# Reading a nanobody interface on a RelE/ParE family toxin

The target is a type II toxin-antitoxin system RelE/ParE family toxin from Actinomycetota, possibly a single domain of it. The binder is a 126-residue nanobody (VHH), numbered sequentially along its chain. None of these nanobodies has been made or assayed: every structure and binding effect is a prediction.

Target: MGRGRGRIAQPLSVTRRVIIRPAAEQDITDAVDWYAGRAPEQIGRFLDELAAAVTRSAESPRLFRTVHREVRRAALRVFPYFVWFVLDDDADLVRVIAVTHYRRDPAVVRSRLEG

Starting design: QVQLVESGGGLVQAGGSLRLSCAVSGRISRIYATGWFRQAPGKEREFVATITSYNDKTLYADSVKGRFTISRDTAKNMVFLQMNSLKIEDTALYYCAVQTGFDLLYLEEAEAYNYWGQGTQVTVSS

This is the structural model for those sequences.
């Protein structure tokens, strides 16, 4: 069971820590598995863009407007995925709660806010 | 579900070279990065180098840049650490470790690696 290896340290010039919640980690695994079966040569680029989107979310979270309650989202540049995250100002921390394809029903993201 | 076996450690004189190997087996499709860490007696474990599995990006600790090279052989599921210009300060137990979760932002952090080998000793003498 992945416990979420959550908080990971500096230095990526990022002022906030990032926690990737277990459900989001599973989303990433699912996306990678999908590309592995169809376009394995794209996996490296996908992961690079995912890392870049997470970095932008951590560096400047307020540039991403909230879309439901306190949840914000960042789009990958080329790949049709959103990184969904919440900003925890008190802990100076960003929590990635989902990584979903553009066509995925956002109700999934809402259901994760309770955990 | 991932097994790691290090080899290639030993005794070498300062200025010499060693090549460490990490054989990776098990559920390797989920490995995002393979890294090397080291621990000298009385010190905390420290990051040495890492390589990502899908685009071969490398990252090195400042103390080893220019002297150590990490590389992969994907056909053999092997990761190597070529250590040149060895110094007495490089003496340590060297561990291979992998990330099977998405922690690419934190390649230098031991906590981001969830499977570890048993370690191979490198001893550099004057």
């Amino acid at each position: 069971m992945g416990r979420g290896r959550g908080r990971i340290a500096q230095p990526l010039s990022v002022t906030r820590r990032v926690i990737i919640r277990p459900a989001a980690e599973q989303d990433i695994t699912d996306a990678v598995d999908w590309y592995a079966g169809r376009a394995p040569e794209q996996i490296g680029r996908f992961l690079d863009e995912l890392a870049a989107a997470v970095t932008r979310s951590a560096e400047s979270p307020r540039l991403f407007r909230t879309v439901h309650r306190e949840v914000r989202r960042a789009a990958l540049r080329v790949f049709p995925y959103f990184v969904w995250f919440v900003l925890d100002d008190d802990a100076d921390l960003v929590r990635v709660i989902a990584v979903t394809h553009y066509r995925r029903d956002p109700a999934v993201v809402r259901s994760r806010l309770e955990g | 579900q991932v097994q790691l076996v290090e080899s290639g450690g030993g005794l070498v004189q300062a200025g010499g070279s060693l090549r460490l190997s990490c054989a990776v087996s098990g559920r390797i499709s989920r490995i995002y990065a393979t890294g090397w860490f080291r621990q000298a007696p009385g010190k905390e474990r420290e990051f040495v180098a890492t390589i990502t599995s899908y685009n071969d990006k490398t990252l090195y600790a400042d103390s080893v840049k220019g002297r150590f090279t990490i590389s992969r052989d994907t056909a053999k599921n092997m990761v190597f650490l070529q250590m040149n210009s060895l110094k007495i300060e490089d003496t340590a137990l060297y561990y291979c470790a992998v990330q099977t979760g998405f922690d690419l932002l934190y390649l230098e952090e031991a906590e981001a690696y969830n499977y570890w080998g048993q370690g191979t000793q490198v001893t550099v003498s004057s």

The starting design sits across two target helices and a neighbouring strand. In CDR1, Arg30 forms a salt bridge with target Asp33, and Tyr32 lies against target Val32 and Leu47. In CDR2, Tyr54 rests on target Ile43 and Leu47, while Asn55 and Lys57 engage target Asp48. CDR3 places Phe102 between the helices, Leu104 on target Leu47, Leu105 on target Val54 and Tyr106 along the strand at target Val18.

Each candidate carries one or more binder substitutions and is compared with the incumbent, the best design so far. Substitutions carry forward only when a candidate replaces the incumbent.

## Candidate 1

The substitution p.Phe102Gly removes a CDR3 ring that nestles among target Ile20, Ile28, Leu47, Leu50 and Ala51. The residue's backbone also hydrogen-bonds to target Glu25.

The predicted effect is strongly negative, and no reliable pose emerges. Glycine probably leaves the hydrophobic pocket empty and loosens the loop.

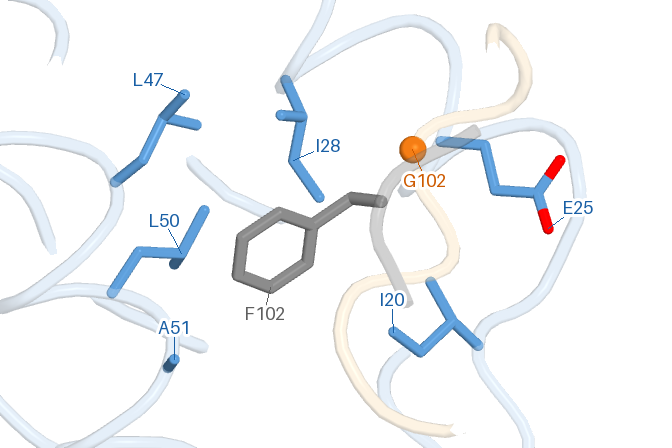
The p.Phe102Gly site among target Ile20, Glu25, Ile28, Leu47, Leu50 and Ala51, with the old side chain gray, the new residue orange and the target blue. Here and below, any dashes link polar atoms that lie close in one sampled model; the text follows the consensus of the predictions, so the two can differ.

## Candidate 2

This candidate combines p.Arg30Tyr + p.Glu108Ser + p.Asn114Glu. Arg30 touches target Thr29 and pairs with Asp33; the two CDR3 residues have no steady target contact.

It is predicted to bind much more weakly, and its placement is uncertain. Tyrosine cannot form the salt bridge, a plausible cost, but the three substitutions cannot be judged separately.

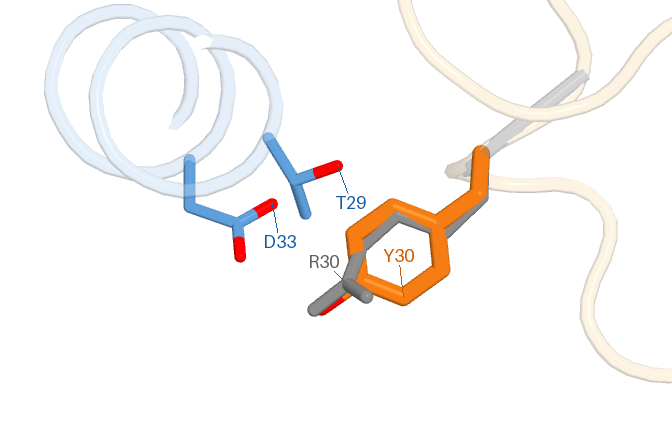
The p.Arg30Tyr substitution laid onto the incumbent's pose, beside target Thr29 and Asp33.

## Candidate 3

In CDR1, p.Tyr32Pro replaces the ring lying against target Val32 and Leu47.

The predicted effect is negative. Proline makes no lasting contact, and the pose shifts: binder Phe102 gains target Val32 but leaves Ile20, Leu50 and Ala51. The tyrosine may therefore help hold Phe102 in its pocket.

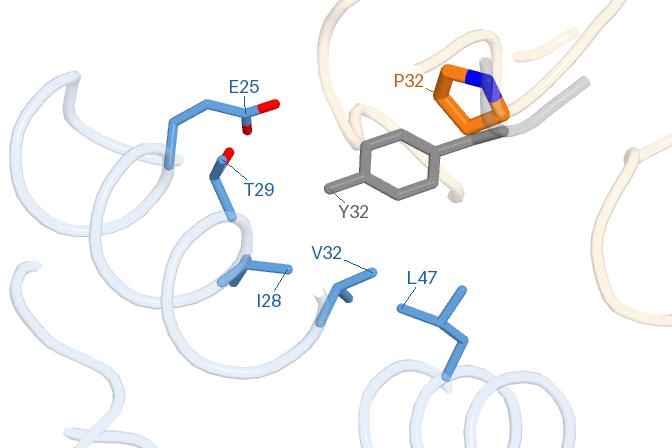
The p.Tyr32Pro substitution near target Ile28, Thr29, Val32 and Leu47.

## Candidate 4

With p.Tyr32Leu, a branched aliphatic side chain takes the place of the same ring on target Val32 and Leu47.

Binding is predicted to be far weaker, with no dependable pose. Hydrophobicity alone seems insufficient here, although the contacts do not explain why leucine fares worse than proline.

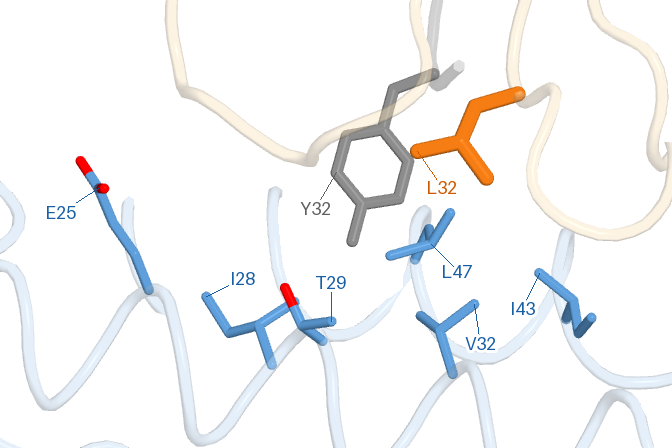
The p.Tyr32Leu substitution near target Ile28, Val32, Ile43 and Leu47.

## Candidate 5

In CDR2, p.Tyr54Asp exchanges the ring covering target Ile43 and Leu47 for a short acid.

The predicted effect is large and negative, and the binder cannot be placed with confidence. A carboxylate is costly to strip of water and probably covers this nonpolar patch poorly.

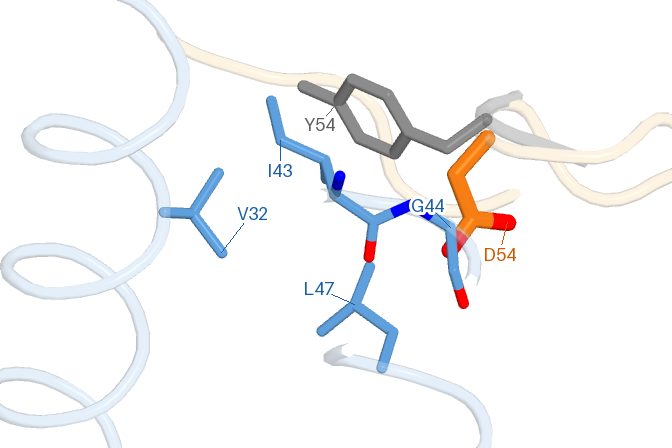
The p.Tyr54Asp substitution overlaid on the incumbent's pose, near target Val32, Ile43, Gly44 and Leu47.

## Candidate 6

The substitution p.Asn114Asp adds a negative charge at a CDR3 position with no steady target contact.

This candidate is predicted to bind more tightly and becomes the incumbent. Asp114 finds no steady partner either; the pose shifts, and binder Arg30 loses its contact with target Thr29. These contacts do not account for the gain.

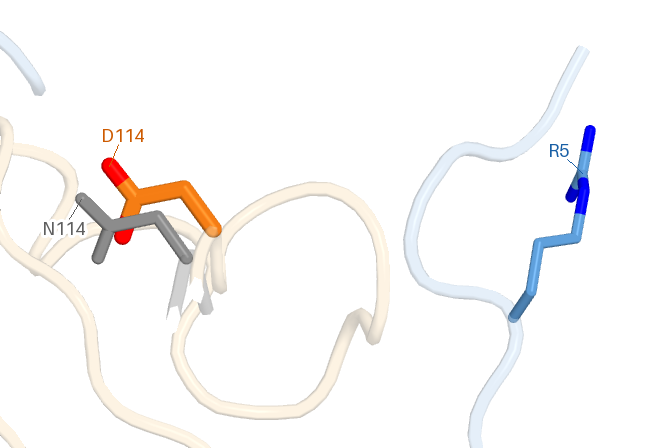
The p.Asn114Asp substitution, with target Arg5 drawn.

## Candidate 7

Next, p.Arg30Asn + p.Tyr54Trp + p.Phe102Thr alters all three loops. Arg30 pairs with target Asp33, Tyr54 covers target Ile43 and Leu47, and Phe102 fills the pocket between the helices.

The predicted effect is strongly negative, leaving no trustworthy pose. Losing the charge, enlarging one ring or removing the other could each contribute.

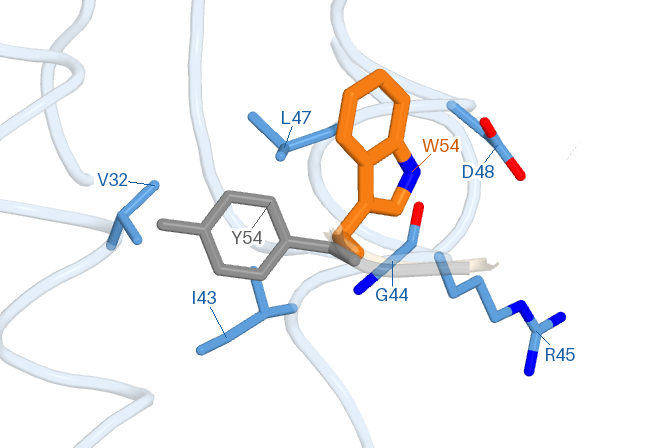
The p.Tyr54Trp substitution laid onto the incumbent's pose, near target Ile43, Gly44, Leu47 and Asp48.

## Candidate 8

The substitution p.Leu105Ile moves the branch point of a CDR3 side chain that, in the incumbent, touches target Val18, Ala51 and Val54.

The candidate is predicted to bind more weakly. Isoleucine keeps only Val18, the pose moves, and binder Phe102 loses its backbone hydrogen bond to target Glu25. Branching nearer the backbone seems to fit less well against the helix.

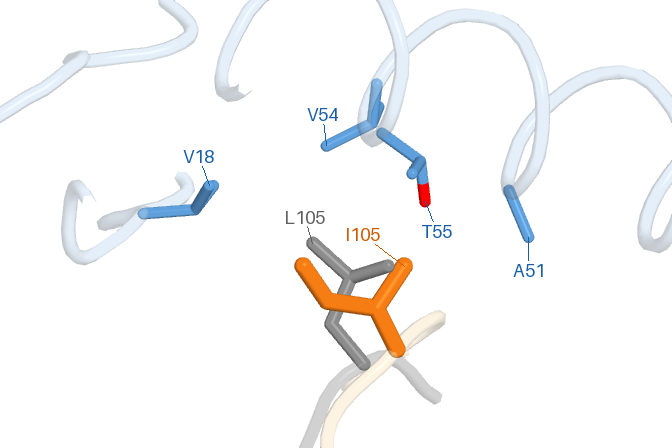
The p.Leu105Ile substitution near target Val18, Ala51, Val54 and Thr55.

## Candidate 9

This candidate carries p.Arg30Lys + p.Asp103Asn + p.Glu108Ala. Arg30 forms the salt bridge to target Asp33, while neither CDR3 acid has a steady partner.

The predicted effect is positive, and all three substitutions enter the incumbent. In a shifted pose, Lys30 keeps the salt bridge and lies against target Thr29 and Val32. Asn103 has no regular contact, and Ala108 only grazes target Gln10. The lysine's packing may help, as may shedding two negative charges, but neither is tested alone.

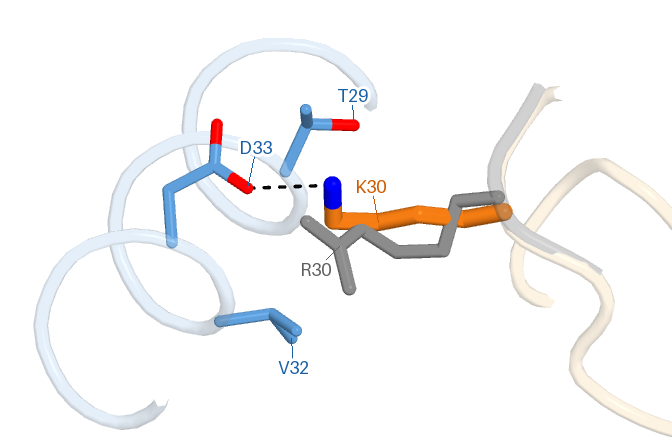
The p.Arg30Lys substitution beside target Thr29, Val32 and Asp33.

## Candidate 10

The substitution p.Asp114Asn restores the original amide where the aspartate has no steady target contact.

Tighter binding is predicted, so this candidate takes over as incumbent. Asn114 also stays clear of the target, and the contacts offer no explanation. Since the opposite substitution was favored in candidate 6, the preference may depend on the surrounding sequence.

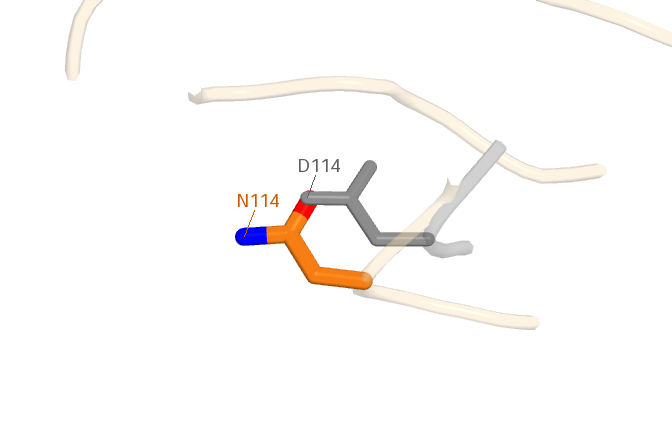
The p.Asp114Asn substitution, with no target residue close enough to be drawn.

## Candidate 11

With p.Leu105Phe, a ring replaces the leucine now resting on target Ala51 and Val54.

The predicted effect is strongly negative. The pose shifts and Phe105 contacts target Val18 instead; binder Tyr106 loses its packing on that valine, while Phe102 gains target Ile20. Like isoleucine, phenylalanine gives up the helix contacts, suggesting that the site suits leucine's shape.

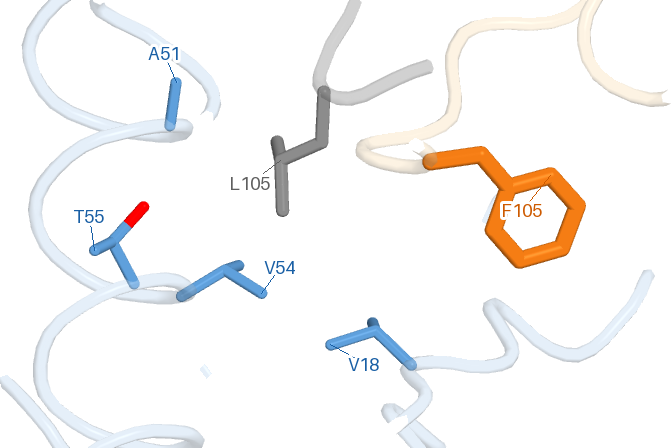
The p.Leu105Phe substitution near target Val18, Ala51, Val54 and Thr55.

## Candidate 12

The substitution p.Phe102Leu puts a smaller hydrophobic group where the ring touches target Ile28, Leu47, Leu50 and Ala51 and the backbone bonds to Glu25.

This candidate is predicted to bind much more weakly. Leu102 retains only Ile28. As the pose shifts, binder Asn55 hydrogen-bonds to the backbone of target Gly44, Leu104 reaches target Leu47 and Leu105 reaches target Val18, while Lys30 leaves target Val32. The new contacts apparently cannot compensate for an underfilled pocket.

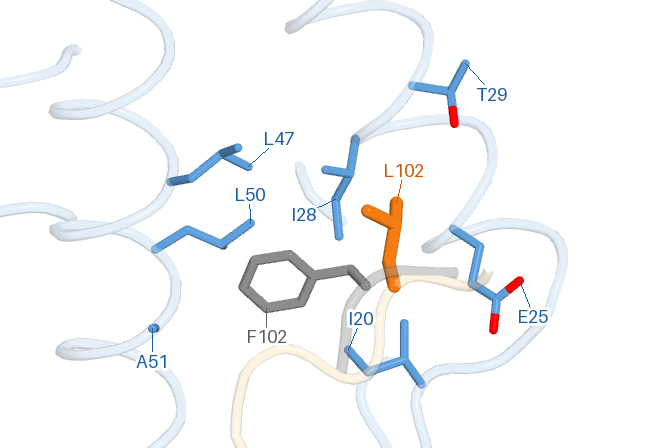
The p.Phe102Leu substitution among target Ile20, Glu25, Ile28, Leu47, Leu50 and Ala51.

## Candidate 13

Here the substitutions are p.Tyr54Ile + p.Lys57Ser + p.Gly101Ser. Tyr54 covers target Ile43 and Leu47, Lys57 now only brushes target Asp48, and Gly101 lightly touches target Glu25.

A large negative effect is predicted, with no well-defined pose. Loss of the ring is a reasonable suspect given candidate 5, but either serine could also contribute.

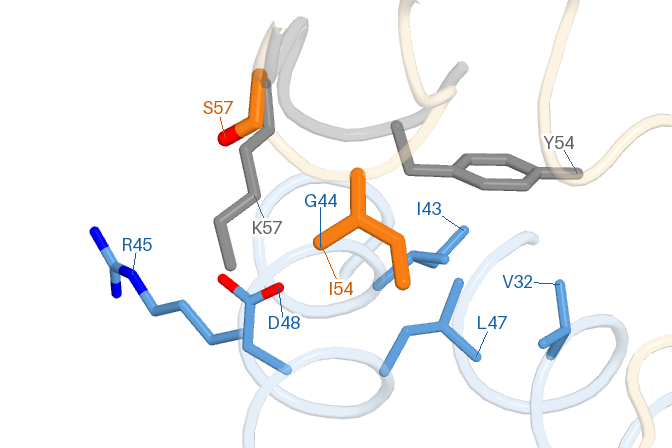
The p.Tyr54Ile + p.Lys57Ser substitutions overlaid on the incumbent's pose, near target Ile43, Gly44, Leu47 and Asp48.

## Candidate 14

The substitution p.Tyr32Trp enlarges the CDR1 ring, which in the incumbent contacts target Leu47.

Weaker binding is predicted, even though tryptophan spreads over target Ile28, Thr29, Val32 and Leu47. Binder Phe102 and Leu105 gain target Ile20 and Val18 respectively, but both lose Ala51, and the backbone bond to target Glu25 disappears. The larger ring seems to make its contacts at the expense of CDR3's fit.

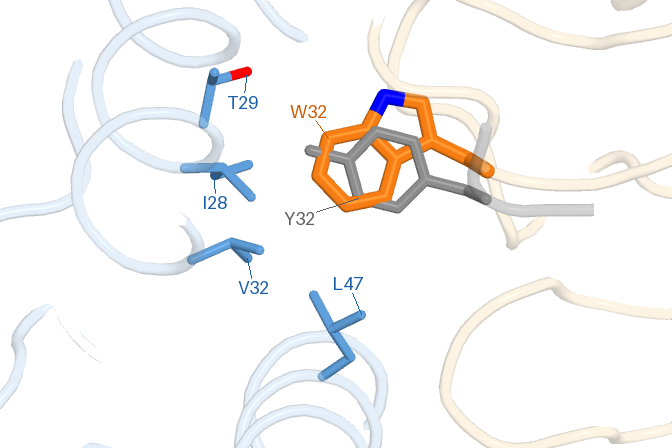
The p.Tyr32Trp substitution against target Ile28, Thr29, Val32 and Leu47.

## Candidate 15

The combination p.Tyr54Ile + p.Gly101Leu + p.Phe102Leu replaces the ring on target Ile43 and Leu47, the glycine skimming target Glu25, and the ring between the helices.

Binding is predicted to be far weaker, and no convincing pose is found. Since p.Phe102Leu alone carries a large predicted cost, this says little about the other two substitutions.

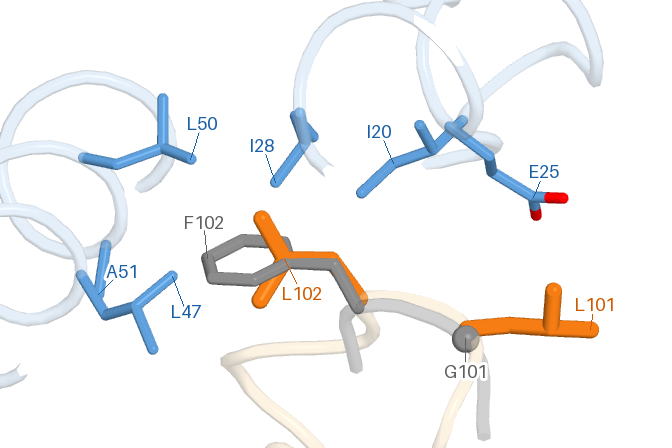
The p.Gly101Leu + p.Phe102Leu substitutions near target Glu25, Ile28, Leu47, Leu50 and Ala51.

## Candidate 16

In CDR2, p.Asn55Leu replaces an amide that rests on target Gly44 and hydrogen-bonds to Asp48.

The predicted effect is strongly negative. Leucine keeps the Gly44 contact, but the hydrogen bond is gone and the pose shifts. A nonpolar group beside the target's carboxylate probably leaves that charge poorly satisfied.

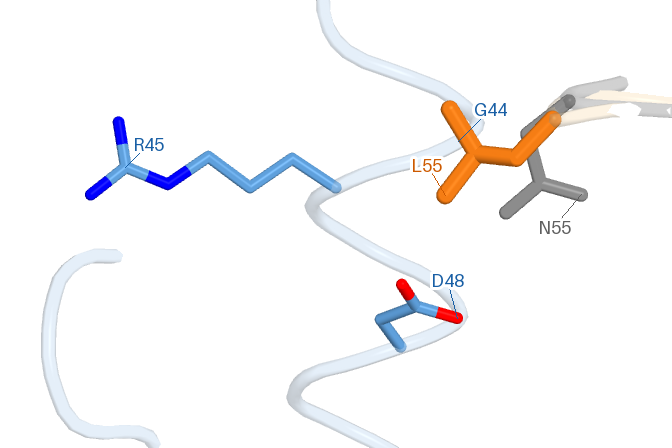
The p.Asn55Leu substitution near target Gly44, Arg45 and Asp48.

## The resulting design

The best design overall is candidate 10, which differs from the start by p.Arg30Lys + p.Asp103Asn + p.Glu108Ala. It is predicted to bind much more tightly than the starting design, and its interface is modelled with confidence.

Final design: QVQLVESGGGLVQAGGSLRLSCAVSGRISKIYATGWFRQAPGKEREFVATITSYNDKTLYADSVKGRFTISRDTAKNMVFLQMNSLKIEDTALYYCAVQTGFNLLYLAEAEAYNYWGQGTQVTVSS

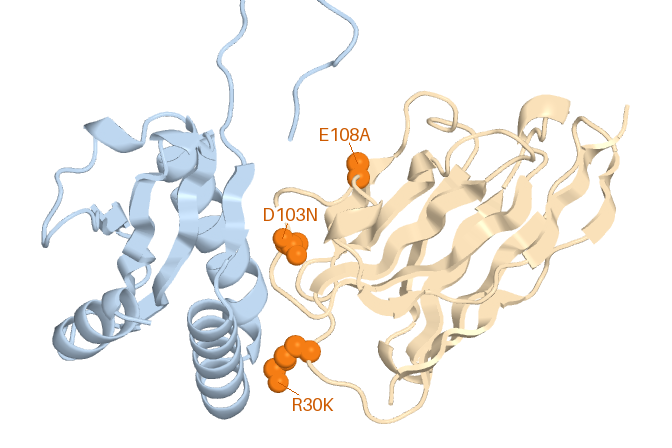
The whole final complex, with the target pale blue, the binder pale orange and the side chains that differ from the start as orange spheres.

## What the target asks of a binder

The predictions favor a closely fitted hydrophobic core. Binder position 102 needs a ring such as phenylalanine among target Ile28, Leu47, Leu50 and Ala51, with its backbone bonded to Glu25. Tyrosine is favored at binder positions 32 and 54, flanking target Leu47, and leucine at 105, against target Ala51 and Val54.

At the rim, the predictions favor polar partners for the target's acids: binder Asn55 for Asp48, and a basic residue at binder position 30 for Asp33, though position 30 is never varied alone. Binder Tyr106 lies along target Arg17 and Val18, hydrogen-bonding to the Val18 backbone, and binder Glu109 forms a salt bridge with Arg17; neither is probed by substitution. Neutral residues at binder positions 103, 108 and 114 accompany the best prediction, for reasons the contacts leave open.

The changes to avoid, on these predictions, are shrinking the core rings, putting an acid at 54, reshaping Leu105 and making position 55 nonpolar. Added bulk, as with tryptophan at 32, can also cost more elsewhere than it gains locally.